The target is a ComF family protein.

Target sequence: MVKYQSRLELIRPMASSLAEVLMDYYLDDQWPEIMLPVPLHRKRLRERGYDQTLLLTKALKKLLNTQDLNIDQQLIKRIIHSAPQQSLDANARQKNIRNAFILNRKPEWKHVALVDDVVTTGATVSEITRLLKKGGVERVDIWSIARTPEA

Starting nanobody, numbered sequentially along its chain: QLQLQESGPGLVKPSETLSLTCTVSGGSISIGSKSWGWIRQPPGKGLEWIGHIDNGETTEYNPSLENRVTISVDTSKNQFSLKLSSVTAADTAVYYCARVGSADEYIWVFSYRGQGTLVTVSS

Every structure and outcome here is a computer prediction, with no laboratory measurement behind it.

## Trial 1: Position 108

Q: Binder W108, in CDR3, shares a backbone hydrogen bond with target S144 and rests against T148. With W to M at position 108, is the binder predicted to hold the target more firmly?

A: No, about as firmly as before, so the starting design remains the parent sequence, the best so far. M108 keeps the bond, adds another to target S144 and leans on A146, while binder Y106 leaves target R147. The large ring seems dispensable.

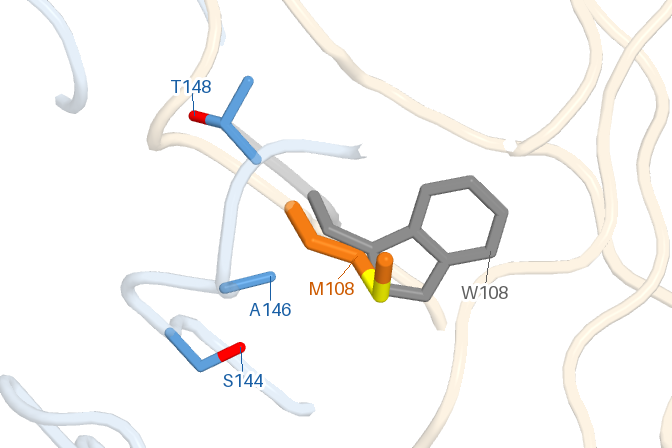
W to M at position 108, with the old side chain gray, the new one orange, and target S144, A146 and T148 blue. In every panel, a dashed line is a polar contact in that particular model; the text counts only contacts that most of the models share.

## Trial 2: Positions 101 and 106

Q: In CDR3, G101 grazes target V21 and Y25, while binder Y106 bonds backbone to backbone with target A146 and lies against R147. Are G to I at position 101 and Y to E at position 106 tolerated without loss of predicted affinity?

A: No, predicted affinity falls, and neither is kept. I101 settles against target V21 and Y25, E106 retains both of tyrosine's contacts, and binder W108 gains target A146. These contacts do not explain the loss.

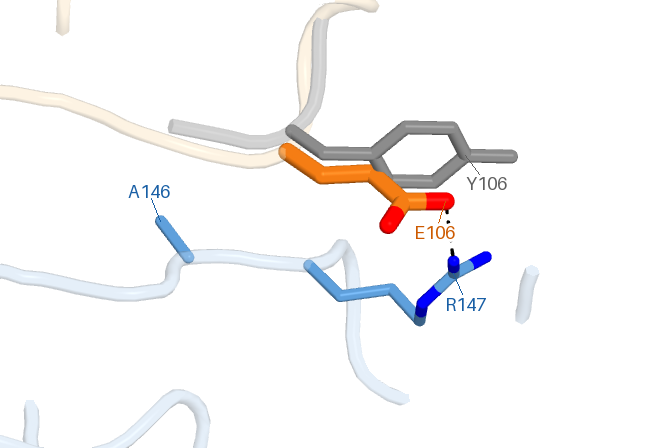
Y to E at position 106, beside target A146 and R147.

## Trial 3: Position 106

Q: Y to G at position 106 strips the side chain from the residue meeting target A146 and R147. Is this variant expected to bind less well than the parent sequence?

A: Yes, less well, and it is dropped. The backbone bond to target A146 survives, but packing against R147 disappears, as does that of binder R113 against target R139. Glycine may leave this stretch too flexible in this parent sequence.

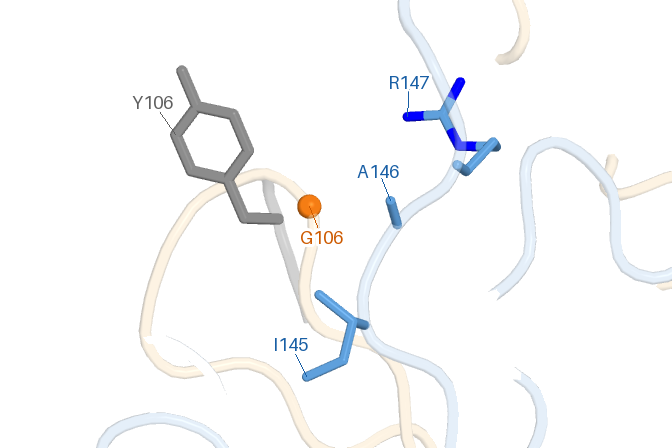
Y to G at position 106, with target I145, A146 and R147.

## Trial 4: Positions 102 and 105

Q: CDR3 residues S102 and E105 only brush target V21 and R147, respectively. How do S to M at position 102 and E to W at position 105 change the modelled interaction?

A: They weaken it and are discarded. M102 still only brushes target V21, W105 finds no lasting partner, and binder Y106 loses target R147. The added hydrophobic bulk apparently buys no packing, though neither swap can be blamed alone.

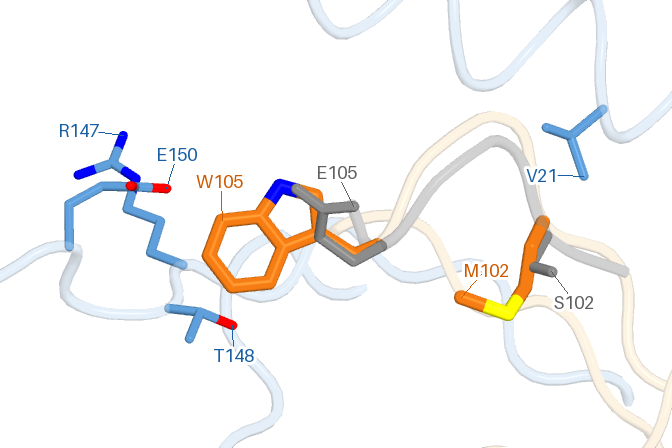
S to M at position 102 and E to W at position 105, with target V21, R147, T148 and E150.

## Trial 5: Position 110

Q: F110 in CDR3 both presses on target I142 and pairs with its backbone. Given F to I at position 110, is a firmer hold predicted?

A: No, a looser one, so F110 stays. I110 keeps the backbone bond but loses the packing, although binder W108 gains target A146. Isoleucine probably lacks the ring's reach.

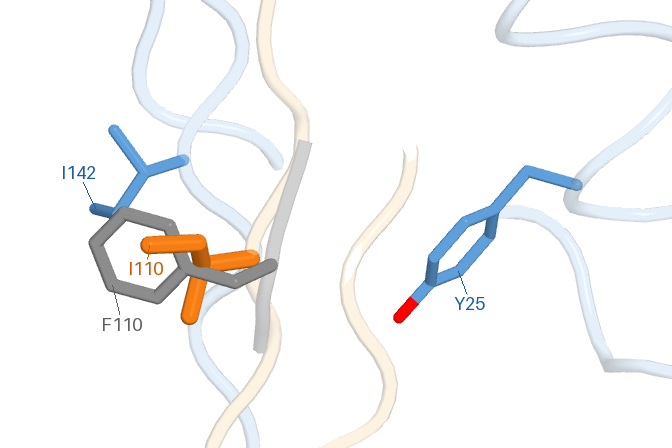
F to I at position 110, near target Y25 and I142.

## Trial 6: Position 99

Q: R99 in CDR3 forms a salt bridge with target D28, and both hydrogen bonds to and lies against Y25. Is R to Y at position 99 tolerated without loss of computed affinity?

A: No, computed affinity drops sharply, and R99 is retained. The variant cannot be placed reliably on the target. A likely cause is the loss of positive charge and hydrogen bond donors beside an acidic patch.

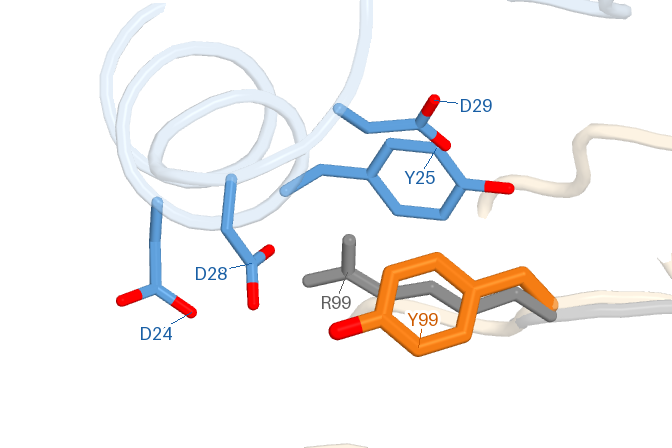
R to Y at position 99, laid onto the parent sequence's pose, with target D24, Y25, D28 and D29.

## Trial 7: Position 106

Q: Y to L at position 106 puts an aliphatic side chain where tyrosine meets target A146 and R147. Should we expect poorer binding than with the parent sequence?

A: Yes, predicted binding is poorer, and the swap is set aside. L106 keeps the backbone bond but rests on target A146 instead of R147. Hydrophobicity alone does not seem to replace tyrosine here.

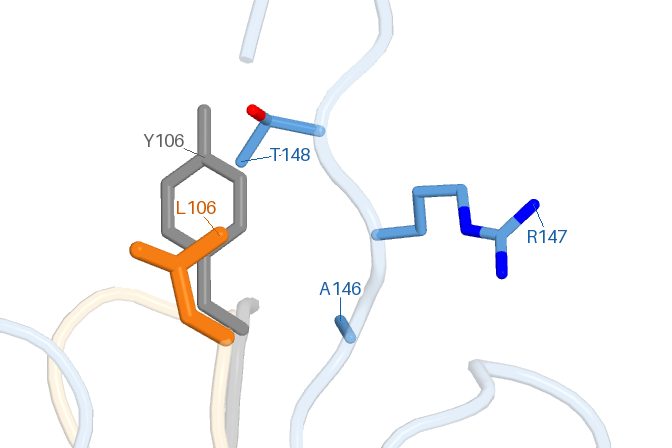
Y to L at position 106, beside target A146, R147 and T148.

## Trial 8: Positions 103 and 112

Q: In CDR3, A103 skims target V21, while binder Y112 contacts target T129 and I142 and pairs with the V140 backbone. What do A to S at position 103 and Y to K at position 112 do to the predicted interaction?

A: They weaken it greatly, and neither carries forward. No dependable pose emerges. Lysine's charge may sit poorly near target I142 and K133, but the serine's effect is not separated out.

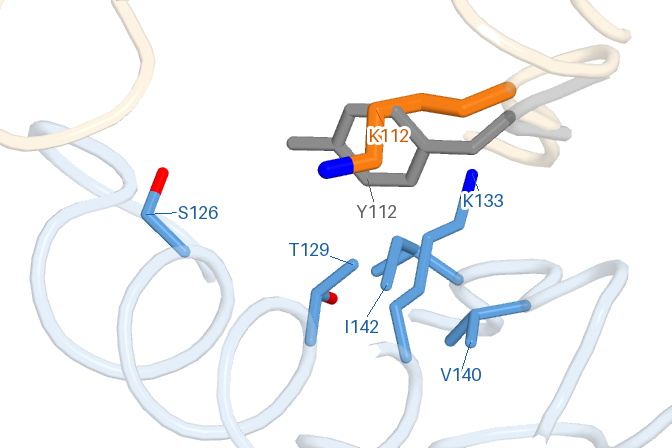
Y to K at position 112, among target S126, T129, K133, V140 and I142.

## Trial 9: Position 109

Q: V109 in CDR3 nestles against target L22 and Y25. With V to G at position 109, does the modelled binder hold on more firmly?

A: No, far less firmly, so V109 remains. The variant's placement is uncertain. Removing the side chain probably leaves a hydrophobic gap against the target helix and loosens the binder's backbone.

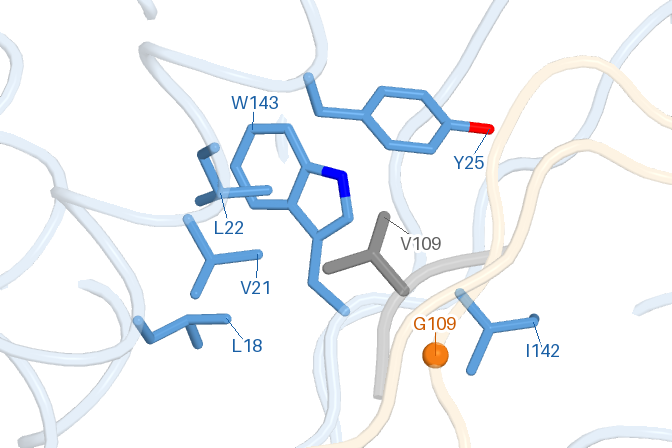
V to G at position 109, laid onto the parent sequence's pose, with target V21, L22, Y25 and W143.

## Trial 10: Position 102

Q: Binder S102 makes only glancing contact with target V21. Is S to Y at position 102 tolerated without loss of predicted affinity?

A: Yes, predicted affinity is about unchanged, and the parent sequence stands. Y102 has the same faint contact, suggesting that this position has room for bulk but gains little from it.

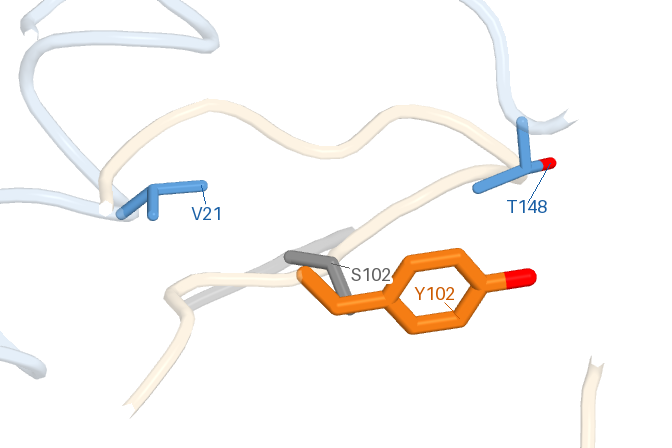
S to Y at position 102, with target V21 and T148.

## Trial 11: Positions 110 and 111

Q: Binder F110 packs and pairs with target I142, and its CDR3 neighbor S111 touches target D141. With F to V at position 110 and S to N at position 111, is binding expected to fall below that of the parent sequence?

A: Yes, far below, and both are rejected. There is no trustworthy pose to inspect. Valine may lose packing as isoleucine does in trial 5, but asparagine could also contribute.

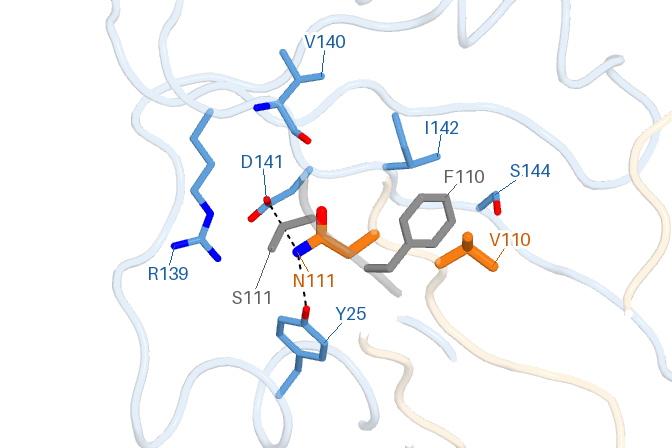
F to V at position 110 and S to N at position 111, with target Y25, R139, D141 and I142.

## Trial 12: Positions 108 and 112

Q: Binder W108 contacts target S144 and T148, and binder Y112 contacts target T129, V140 and I142. How do W to M at position 108 and Y to I at position 112 alter the computed interaction?

A: They strengthen it greatly, and both enter the parent sequence. I112 keeps target T129 and the V140 backbone bond but gives up I142, while M108 adds a bond to target S144 and leaves T148. Elsewhere, binder L2 meets target D29, binder R99 forms a salt bridge with target D24, and binder S111 hydrogen bonds to target Y25.

Since M108 alone changes little, I112 probably drives the gain, perhaps with methionine's help. Its compact, beta-branched side chain may suit pairing with the target's strand.

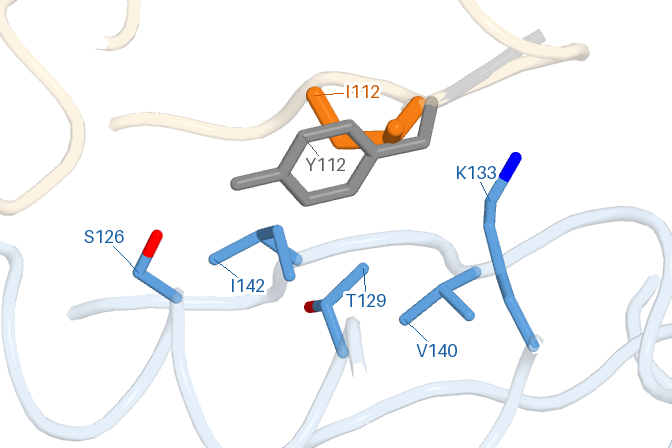
Y to I at position 112, among target S126, T129, K133, V140 and I142.

## Trial 13: Positions 101 and 110

Q: Binder G101 lightly touches target V21 and Y25, and binder F110 packs and pairs with target I142. Given G to L at position 101 and F to K at position 110, is a firmer hold predicted?

A: No, a much weaker one, and neither is adopted. The complex has no reliable arrangement. Putting a charge against hydrophobic target I142 is a plausible cause, though crowding by leucine may also matter.

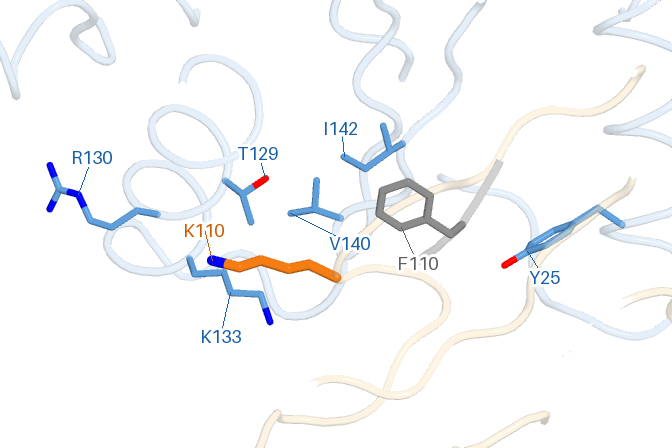
F to K at position 110, laid onto the parent sequence's pose, with target Y25, T129, K133 and I142.

## Trial 14: Position 106

Q: Binder Y106 now rests on target A146 and R147 and bonds to the A146 backbone. In this parent sequence, is Y to G at position 106 tolerated without loss of modelled affinity?

A: Yes, modelled affinity is about the same, though the swap is not kept. G106 loses the bond and merely skims target S144, I145 and A146, while binder I107 gains packing on target I145. The contrast with trial 3 suggests that the swaps at 108 and 112 reduce reliance on tyrosine.

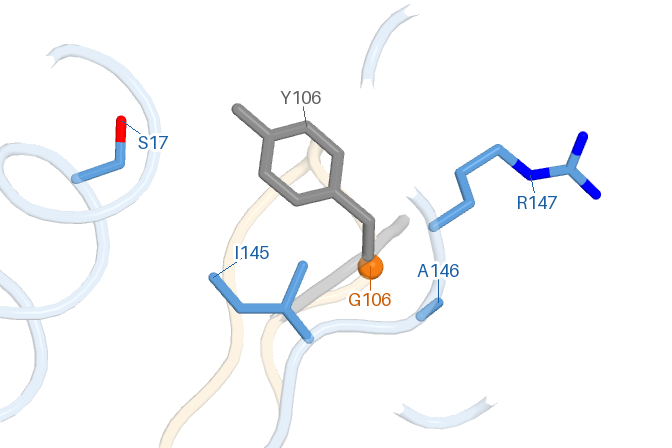
Y to G at position 106, with target S17, I145, A146 and R147.

## Trial 15: Position 111

Q: Binder S111 now hydrogen bonds to target Y25, R139 and D141. With S to I at position 111, is the variant expected to bind less well than the parent sequence?

A: Yes, much less well, so S111 stays. I111 lies against target L22 and Y25, and the binder shifts. Its framework residues Q41 and Y96 gain contacts around target V125, but binder L2, K34 and R99 lose interactions with target D29, D28 and Y25, respectively. A small polar side chain seems important for seating the binder.

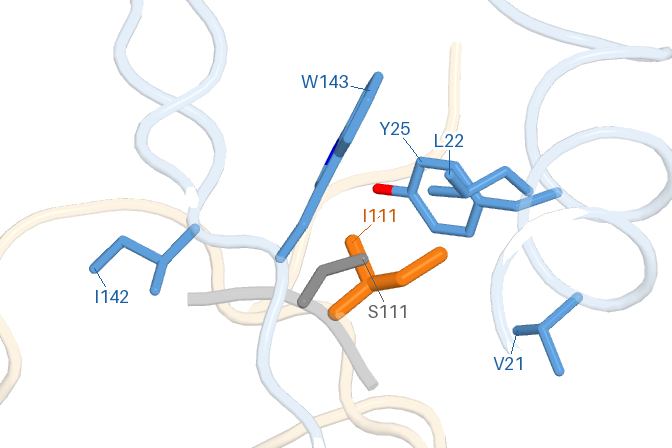
S to I at position 111, with the old binder laid onto the new pose near target L22, Y25 and W143.

## Trial 16: Position 109

Q: Binder V109 now sits among target V21, L22, Y25 and W143. How does V to I at position 109 change the predicted interaction?

A: It weakens it, and valine is retained. I109 reaches target L18 but loses W143, and the salt bridge from binder R99 to target D24 breaks. With glycine also disfavored, this pocket appears closely sized to valine.

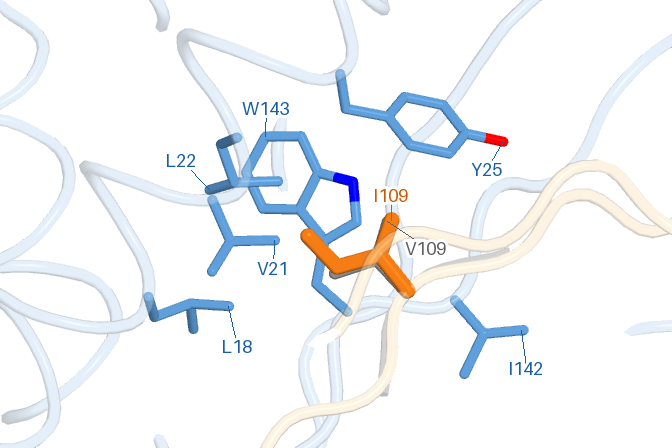
V to I at position 109, among target L18, V21, L22, Y25 and W143.

## Trial 17: Position 29

Q: Binder I29, in CDR1, has no stable contact with the target. With I to S at position 29, is the binder predicted to hold on more firmly?

A: Yes, more firmly, and the swap joins the parent sequence. S29 only grazes target D28, but binder L2 and S28 gain hydrogen bonds to that residue, while binder R99 loses its salt bridge to it. The benefit is probably indirect, with serine letting nearby residues approach the acidic loop.

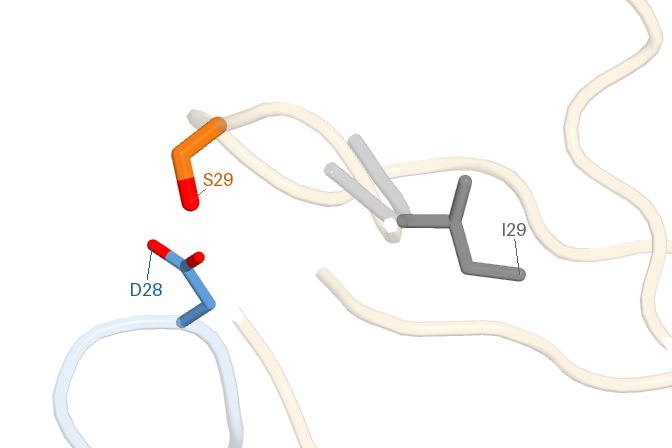
I to S at position 29, with the old binder laid onto the new pose beside target D28.

## What the predictions favor

The best design combines I to S at position 29, W to M at position 108 and Y to I at position 112. It is predicted to bind far better than the start, with a confidently modelled interface.

Final sequence: QLQLQESGPGLVKPSETLSLTCTVSGGSSSIGSKSWGWIRQPPGKGLEWIGHIDNGETTEYNPSLENRVTISVDTSKNQFSLKLSSVTAADTAVYYCARVGSADEYIMVFSIRGQGTLVTVSS

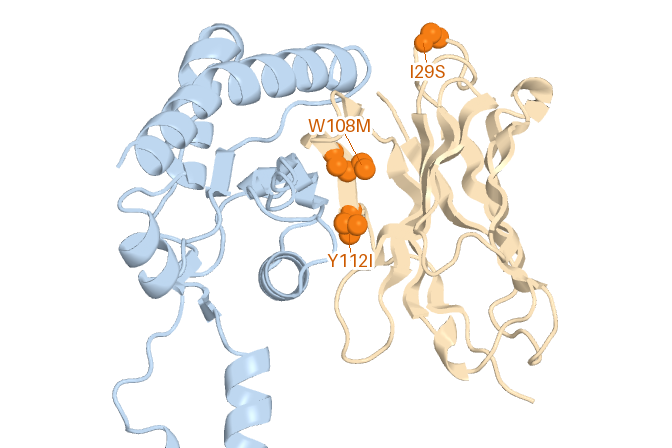
The final complex, with the target pale blue, the binder pale orange and the side chains that differ from the start as orange spheres.

The predictions favor a CDR3 that runs along the target like an extra strand, with binder positions 106, 108, 110 and 112 bonding to the backbones of target A146, S144, I142 and V140. Position 110 does best with phenylalanine, and 112 with isoleucine alongside M108. Position 108 accepts tryptophan or methionine in the starting design, and tyrosine at 106 matters less once M108 and I112 are present.

Against the target helix, the favored binder offers hydrophobic I107 and a valine at 109, with small, polar S111 linking target Y25, R139 and D141. Positive binder residues R99, K34 and R113 meet target D24, D28 and D29, and serine is preferred to isoleucine at nearby binder position 29.

The predictions argue against shrinking or enlarging V109, making 111 bulky and hydrophobic, or replacing R99 with tyrosine or F110 with isoleucine. Lysine at 110 or 112 and bulk at 101 or 105 also look unfavorable, although each is seen only alongside another swap.